The target was a DUF2188 domain-containing protein from Lysobacter, possibly represented here by a single domain. The site lay across its strands and adjoining loops, and the binder was a nanobody (VHH).

Target sequence: MRRVTFYAMQVGDHWEVACSQRGIEPQRHEDRARALAAAQEGAQGLWARERIATAVVVSEDDGGWHQAATYGDLLDF

Starting nanobody: QVQLVESGGGLVQAGASLRLSCAASGSISSDDILIMGWYRQAPGKQRELVAAIVWDVGFPNYADSVKGRFTISRDRAKNMVYLQMNSLKPEDTAVYYCNFYWLYGRYITGSWGQGTQVTVSS

The predicted pose of the binder on its target:
Amino acid sequence: MRRVTFYAMQVGDHWEVACSQRGIEPQRHEDRARALAAAQEGAQGLWARERIATAVVVSEDDGGWHQAATYGDLLDF
Amino acid sequence: QVQLVESGGGLVQAGASLRLSCAASGSISSDDILIMGWYRQAPGKQRELVAAIVWDVGFPNYADSVKGRFTISRDRAKNMVYLQMNSLKPEDTAVYYCNFYWLYGRYITGSWGQGTQVTVSS
């Protein structure tokens, strides 16, 4: 089982938050700080309400990505 | 180690089409892949995201400058990503880089291809 991941990414002049879970549409944000906050809120909220382990992954200026947060431990099976 | 190989670049006239491919080779499971992207860098400019695809759901994201002209897609069975580039413009001239990020233990890690040149003449 792997984390549900929220992606905060720069797309041209704006930022978007996308999710690895089906049925969640990307959300547009004006800047990085707003996108990151929304991704963290989504990830933390999903863990808090449903106990689904989550992560936040953020795009970097150089085209890389980093894992900015994780919420909850993965369950063994 | 995971290696990325881009292909499909070239010199074309404005209005033409090109299809870029990127294959991930090495010991990587498709279940570990998180996100794939195409980036480009023109001389004297910063590298910019062109298109990205969230691997699990196949959800694409595009830079405004390429929406409606470029299409990103993936083949999960082959660990490949593609960029169909239609209605090419001189301003699309750049080196195009493919980028994969995947789970590695508790961390994420990524790799870049060497790049493929796309040149669009007016």

All structures and binding effects were computed, and none was measured experimentally. Numbering is sequential along each chain rather than by an antibody scheme. Mutations were all in the nanobody, each trial being built on and compared with the parent sequence, the best design up to that point.

## Trial 1

I35W, in CDR1, was predicted to bind more weakly. Isoleucine had packed against target Y7 and W65. Tryptophan also reached target M9, but nanobody Y39 lost its hydrogen bond to the target G63 backbone, suggesting that the bulky ring disturbed the surrounding fit.

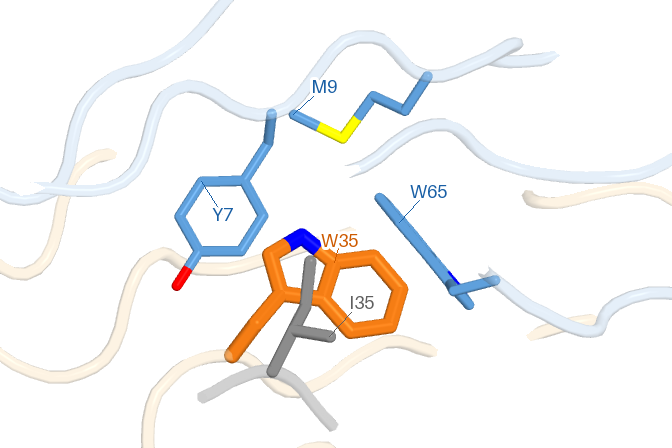
I35W beside target Y7, M9 and W65, with the old side chain gray, the new one orange and target residues blue. Here and below, any dashes link polar atoms that lie close in one sampled model; the text follows the consensus of the predictions, so the two can differ.

## Trial 2

With N61R in CDR2, predicted binding was far weaker. Asparagine had lain against target M9 and hydrogen-bonded to target E16. Arginine could in principle pair with that glutamate, but no reliable complex emerged, perhaps because it was too long.

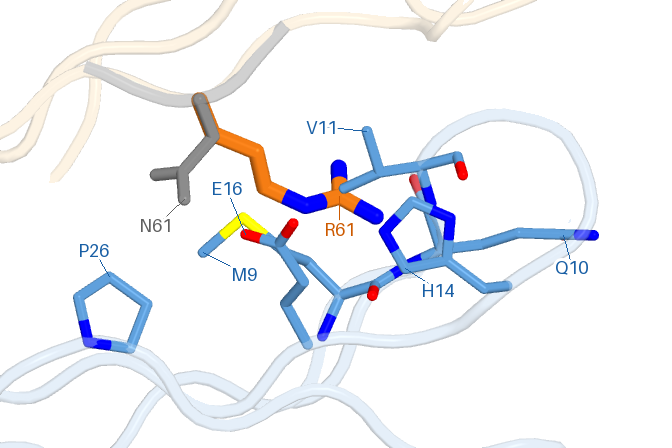
N61R, laid onto the parent's pose, near target M9 and E16.

## Trial 3

D56K/V57N/Y101F was predicted to bind much more weakly, and its placement was uncertain. The mutations reversed the charge of D56, which had formed a salt bridge with target R2, put an amide where valine met target S20 and R22, and removed the hydroxyl of Y101, which had hydrogen-bonded to the target W65 backbone. Repulsion from R2 was plausible but not isolated.

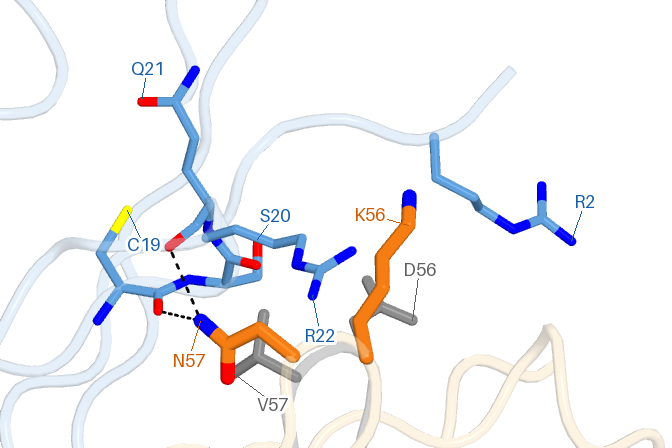
V57N and D56K near target R2, S20 and R22.

## Trial 4

V57Q alone, in CDR2, also gave far weaker predicted binding. The model could not settle on a pose, so a poor fit of the longer glutamine against target S20 and R22 remained an inference.

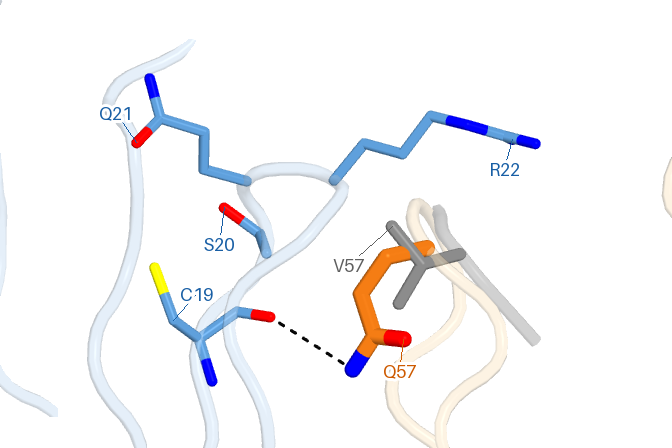
V57Q beside target C19, S20, Q21 and R22.

## Trial 5

For I35Q, binding was predicted to be much weaker, with no dependable docking. A polar amide probably made a poor substitute for hydrocarbon against the rings of target Y7 and W65.

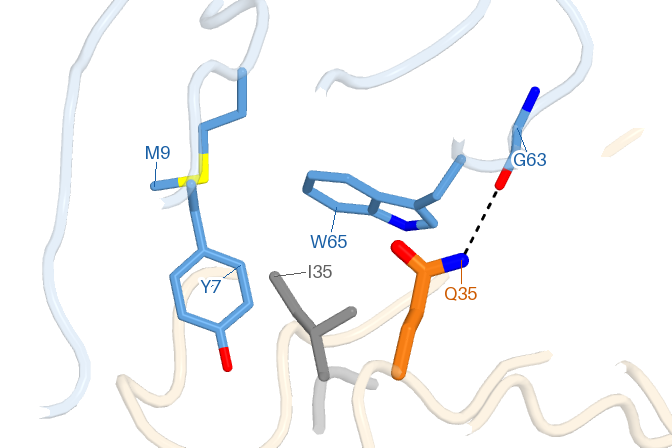
I35Q near target Y7, M9 and W65.

## Trial 6

I35V/D56A/Y101K was predicted to bind far more weakly and could not be placed reliably. It shortened the side chain facing target Y7, removed the partner of target R2 and put a charge where tyrosine had packed against target G64 and W65. Any of these could have contributed.

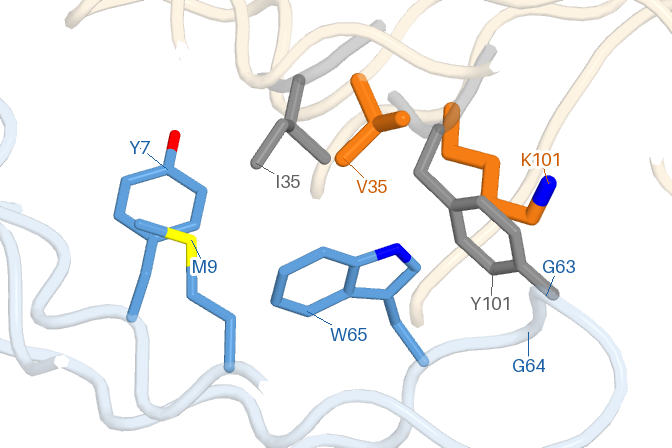
Y101K and I35V near target Y7, G64 and W65.

## Trial 7

Much weaker binding was predicted for D32E/L34I/F59H. In the parent, D32 had no stable contact, L34 met target Y7 through both packing and a backbone hydrogen bond, and F59 rested on target P26. Without a trustworthy pose, the cause was unresolved.

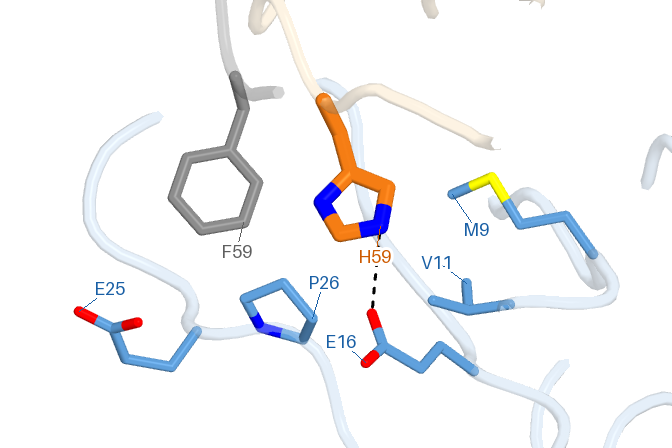
F59H near target E16, E25 and P26.

## Trial 8

V54K, in CDR2, was predicted to bind far more weakly, leaving the binding mode undefined. Valine had packed against target Y7 and S20, where a long, charged lysine was probably hard to bury.

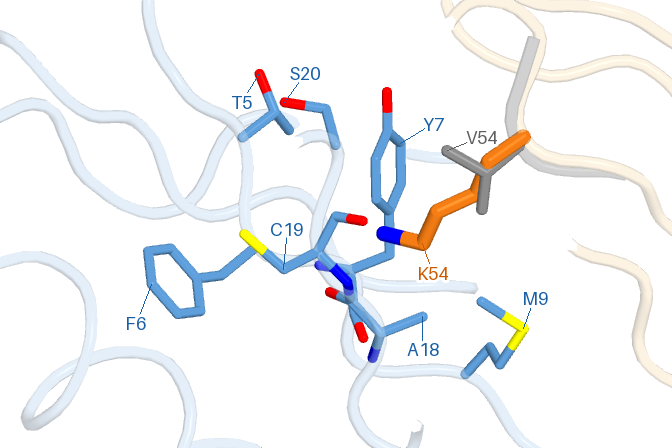
V54K, laid onto the parent's pose, near target Y7, A18 and S20.

## Trial 9

V57D likewise made predicted binding much weaker. Although valine's neighbors included the positively charged target R22, aspartate yielded no credible complex, so charge complementarity alone seemed insufficient.

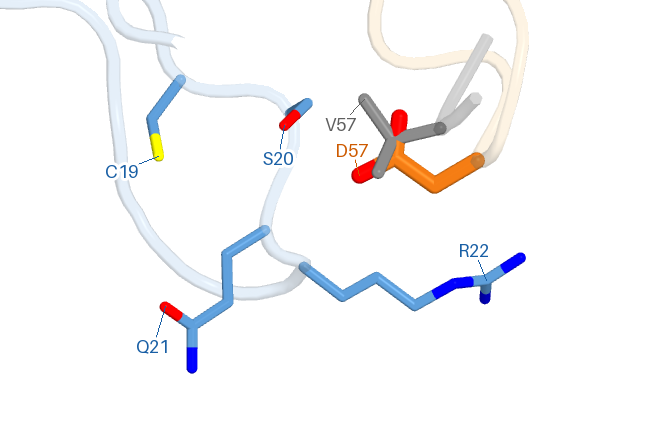
V57D beside target C19, S20, Q21 and R22.

## Trial 10

R106L, in CDR3, was predicted to bind more tightly and became the parent sequence. The residue's backbone hydrogen bond to target Q67 gave way to a glancing contact. Elsewhere, framework L49 gained packing on target M9 and a backbone hydrogen bond to target G12, while framework A63 met target V11. Any benefit seemed indirect, and these contacts did not fully explain it, since some had also appeared with I35W.

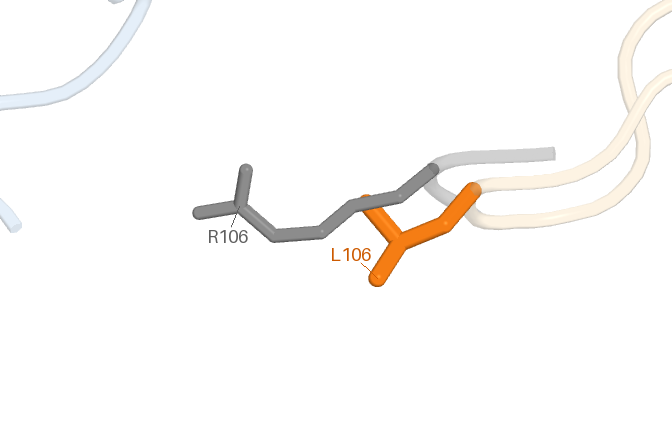
R106L, with no target residue close enough to draw.

## Trial 11

G110T, also in CDR3, led to far weaker predicted binding. Neither residue contacted the target steadily, yet the pose shifted: nanobody I35 and L49 left target M9, and nanobody Y39 lost a hydrogen bond to target W65. Glycine may have allowed a backbone shape that threonine resisted.

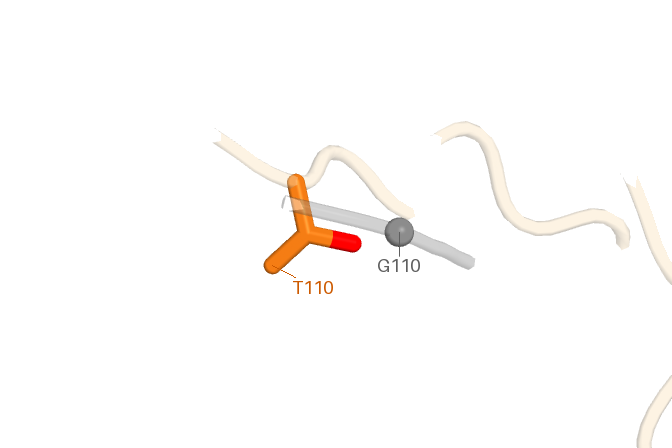
G110T, with no target residue close enough to draw.

## Trial 12

L34H, in CDR1, left predicted binding about the same and was not kept. Histidine packed against and hydrogen-bonded to target R2 as well as Y7. Losses elsewhere, including nanobody F59 against target P26, may have offset this.

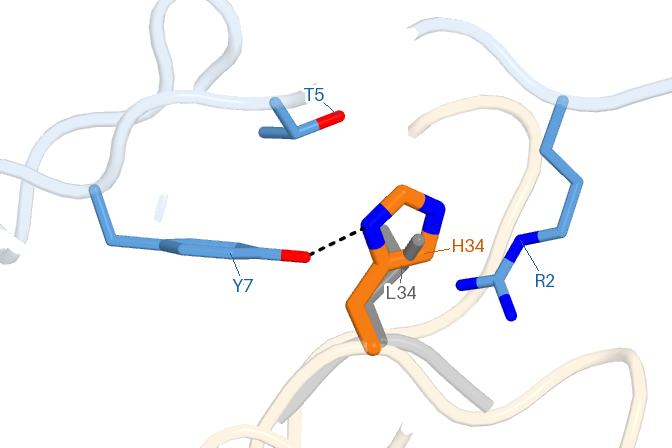
L34H beside target R2, T5 and Y7.

## Trial 13

D32G/L34W/Y101N was predicted to bind more weakly. The nanobody adopted a different pose, in which position 34 no longer held target Y7 and position 101 no longer covered target G64 and W65. Position 32 still only grazed target R2. No single mutation could be blamed.

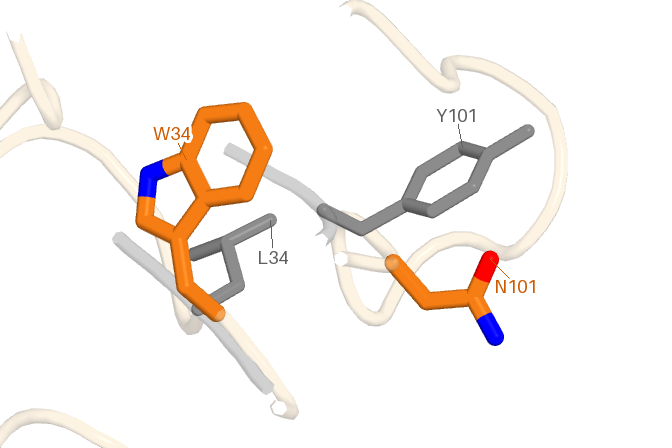
Y101N and L34W, with the old binder laid onto the new pose and no target residue close enough to draw.

## Trial 14

Predicted binding was far weaker for D31P/V57P/L103P. P31 kept the backbone hydrogen bond to target R2 and P57 still lay against target R22, but P103 lost leucine's packing on R2. Proline restricts the backbone, so strain in any of the CDRs was also possible.

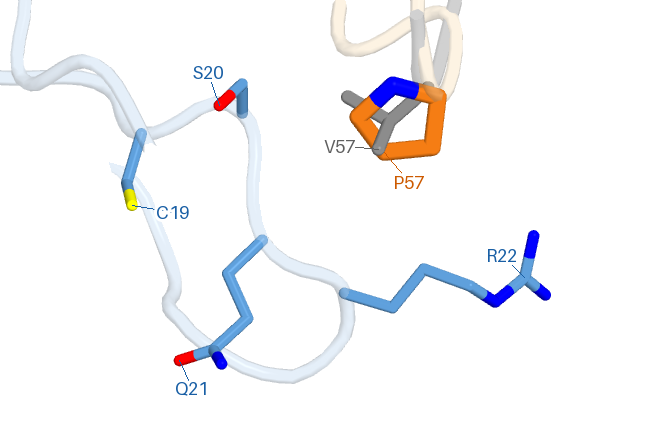
V57P beside target C19, S20, Q21 and R22.

## Trial 15

I35V on its own was predicted to bind more weakly. Valine retained target Y7 and W65 but no longer reached target M9, suggesting that isoleucine's extra carbon helped fill this hydrophobic patch.

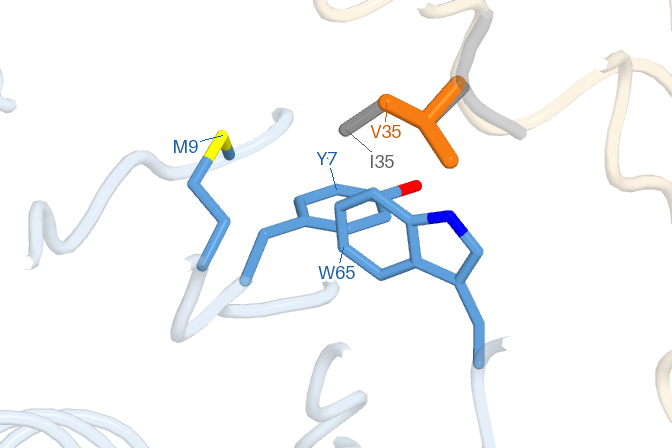
I35V beside target Y7, M9 and W65.

## Trial 16

Tighter binding was predicted for V57S/Y101L/I108L, which became the parent sequence. Serine added a hydrogen bond to the target C19 backbone and packed against target S20 and R22. In CDR3, L101 kept target W65 but left G64, while L108 exchanged target W65 for Q67 and retained target V57 and H66. Credit could not be divided among the mutations. Nanobody Y39 lost its hydrogen bonds to target G63 and W65, which therefore appeared dispensable.

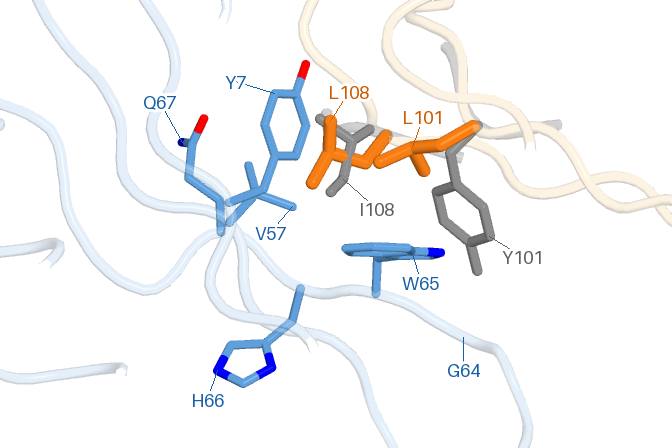
I108L and Y101L near target V57, W65, H66 and Q67.

## Trial 17

F59Q, in CDR2, was predicted to bind more tightly still and was carried forward. Glutamine kept phenylalanine's contact with target P26 but not with target E25. The contacts did not explain the gain, though a polar side chain may have suited the acidic surroundings better.

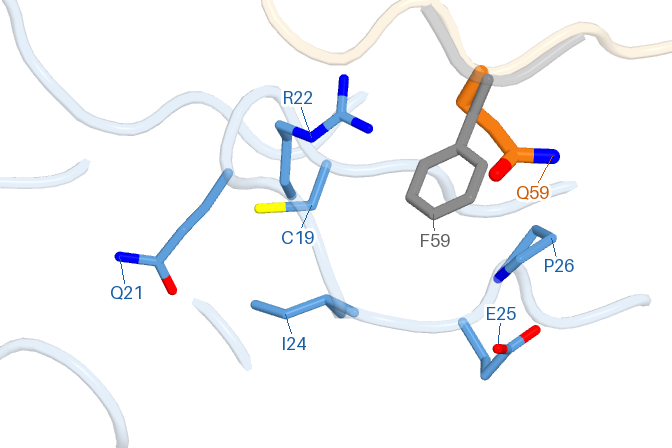
F59Q near target R22, E25 and P26.

## Trial 18

Y104L, in CDR3, made little difference to predicted binding and was not adopted. Neither side chain made a lasting contact with the target.

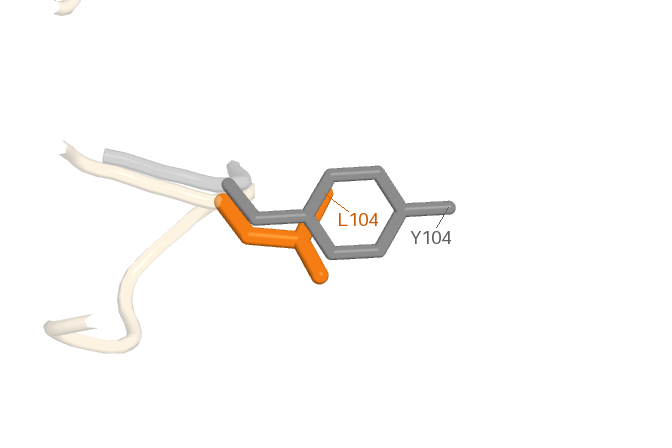
Y104L, with no target residue close enough to draw.

## Trial 19

With I35F, the nanobody was predicted to bind more weakly. Phenylalanine still met target Y7, M9 and W65, but nanobody D56 and S57 left target S20, and S57 lost its hydrogen bond to target C19. As with tryptophan, extra bulk seemed to unsettle other contacts.

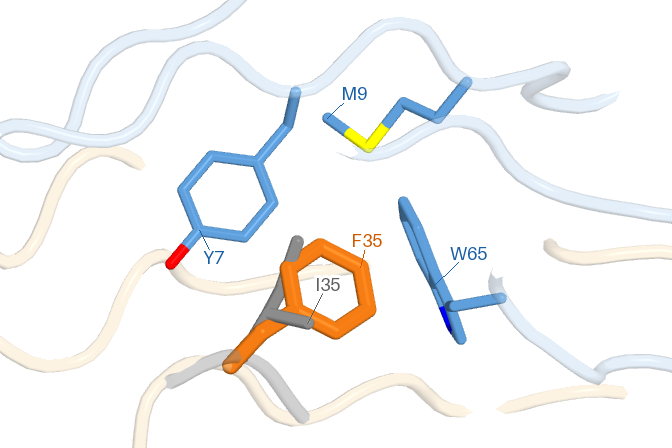
I35F beside target Y7, M9 and W65.

## Final design

The best design, from trial 17, carried V57S/F59Q/Y101L/R106L/I108L. It was predicted to bind far more tightly than the starting nanobody, with a confidently modelled interface.

Final nanobody: QVQLVESGGGLVQAGASLRLSCAASGSISSDDILIMGWYRQAPGKQRELVAAIVWDSGQPNYADSVKGRFTISRDRAKNMVYLQMNSLKPEDTAVYYCNFLWLYGLYLTGSWGQGTQVTVSS

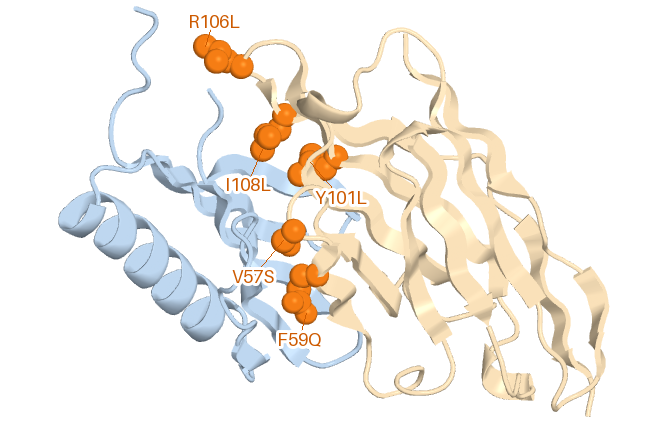
The final complex, with the target pale blue, the nanobody pale orange and side chains differing from the start as orange spheres.

The predictions favored a medium-sized aliphatic side chain against target Y7, M9 and W65: isoleucine at nanobody position 35 outperformed smaller, aromatic and polar replacements. Nanobody L101 and L108 extended the packing across target W65, H66, Q67 and V57. Target R2 was held by the backbone of nanobody D31 and I33, a salt bridge from D56, and packing from L34 and L103. Framework L49 and A63 met target V11, and framework D64 paired with target R28.

In CDR2, the predictions favored valine at 54 against target Y7 and S20, a small uncharged residue at 57 beside target C19 to R22, glutamine at 59 on target P26, and asparagine at 61 by target M9 and E16. They argued against lysine at 54, glutamine or aspartate at 57 and arginine at 61, even where an opposite charge lay nearby. CDR3 positions with little direct contact also mattered, with leucine preferred over arginine at 106 and glycine over threonine at 110.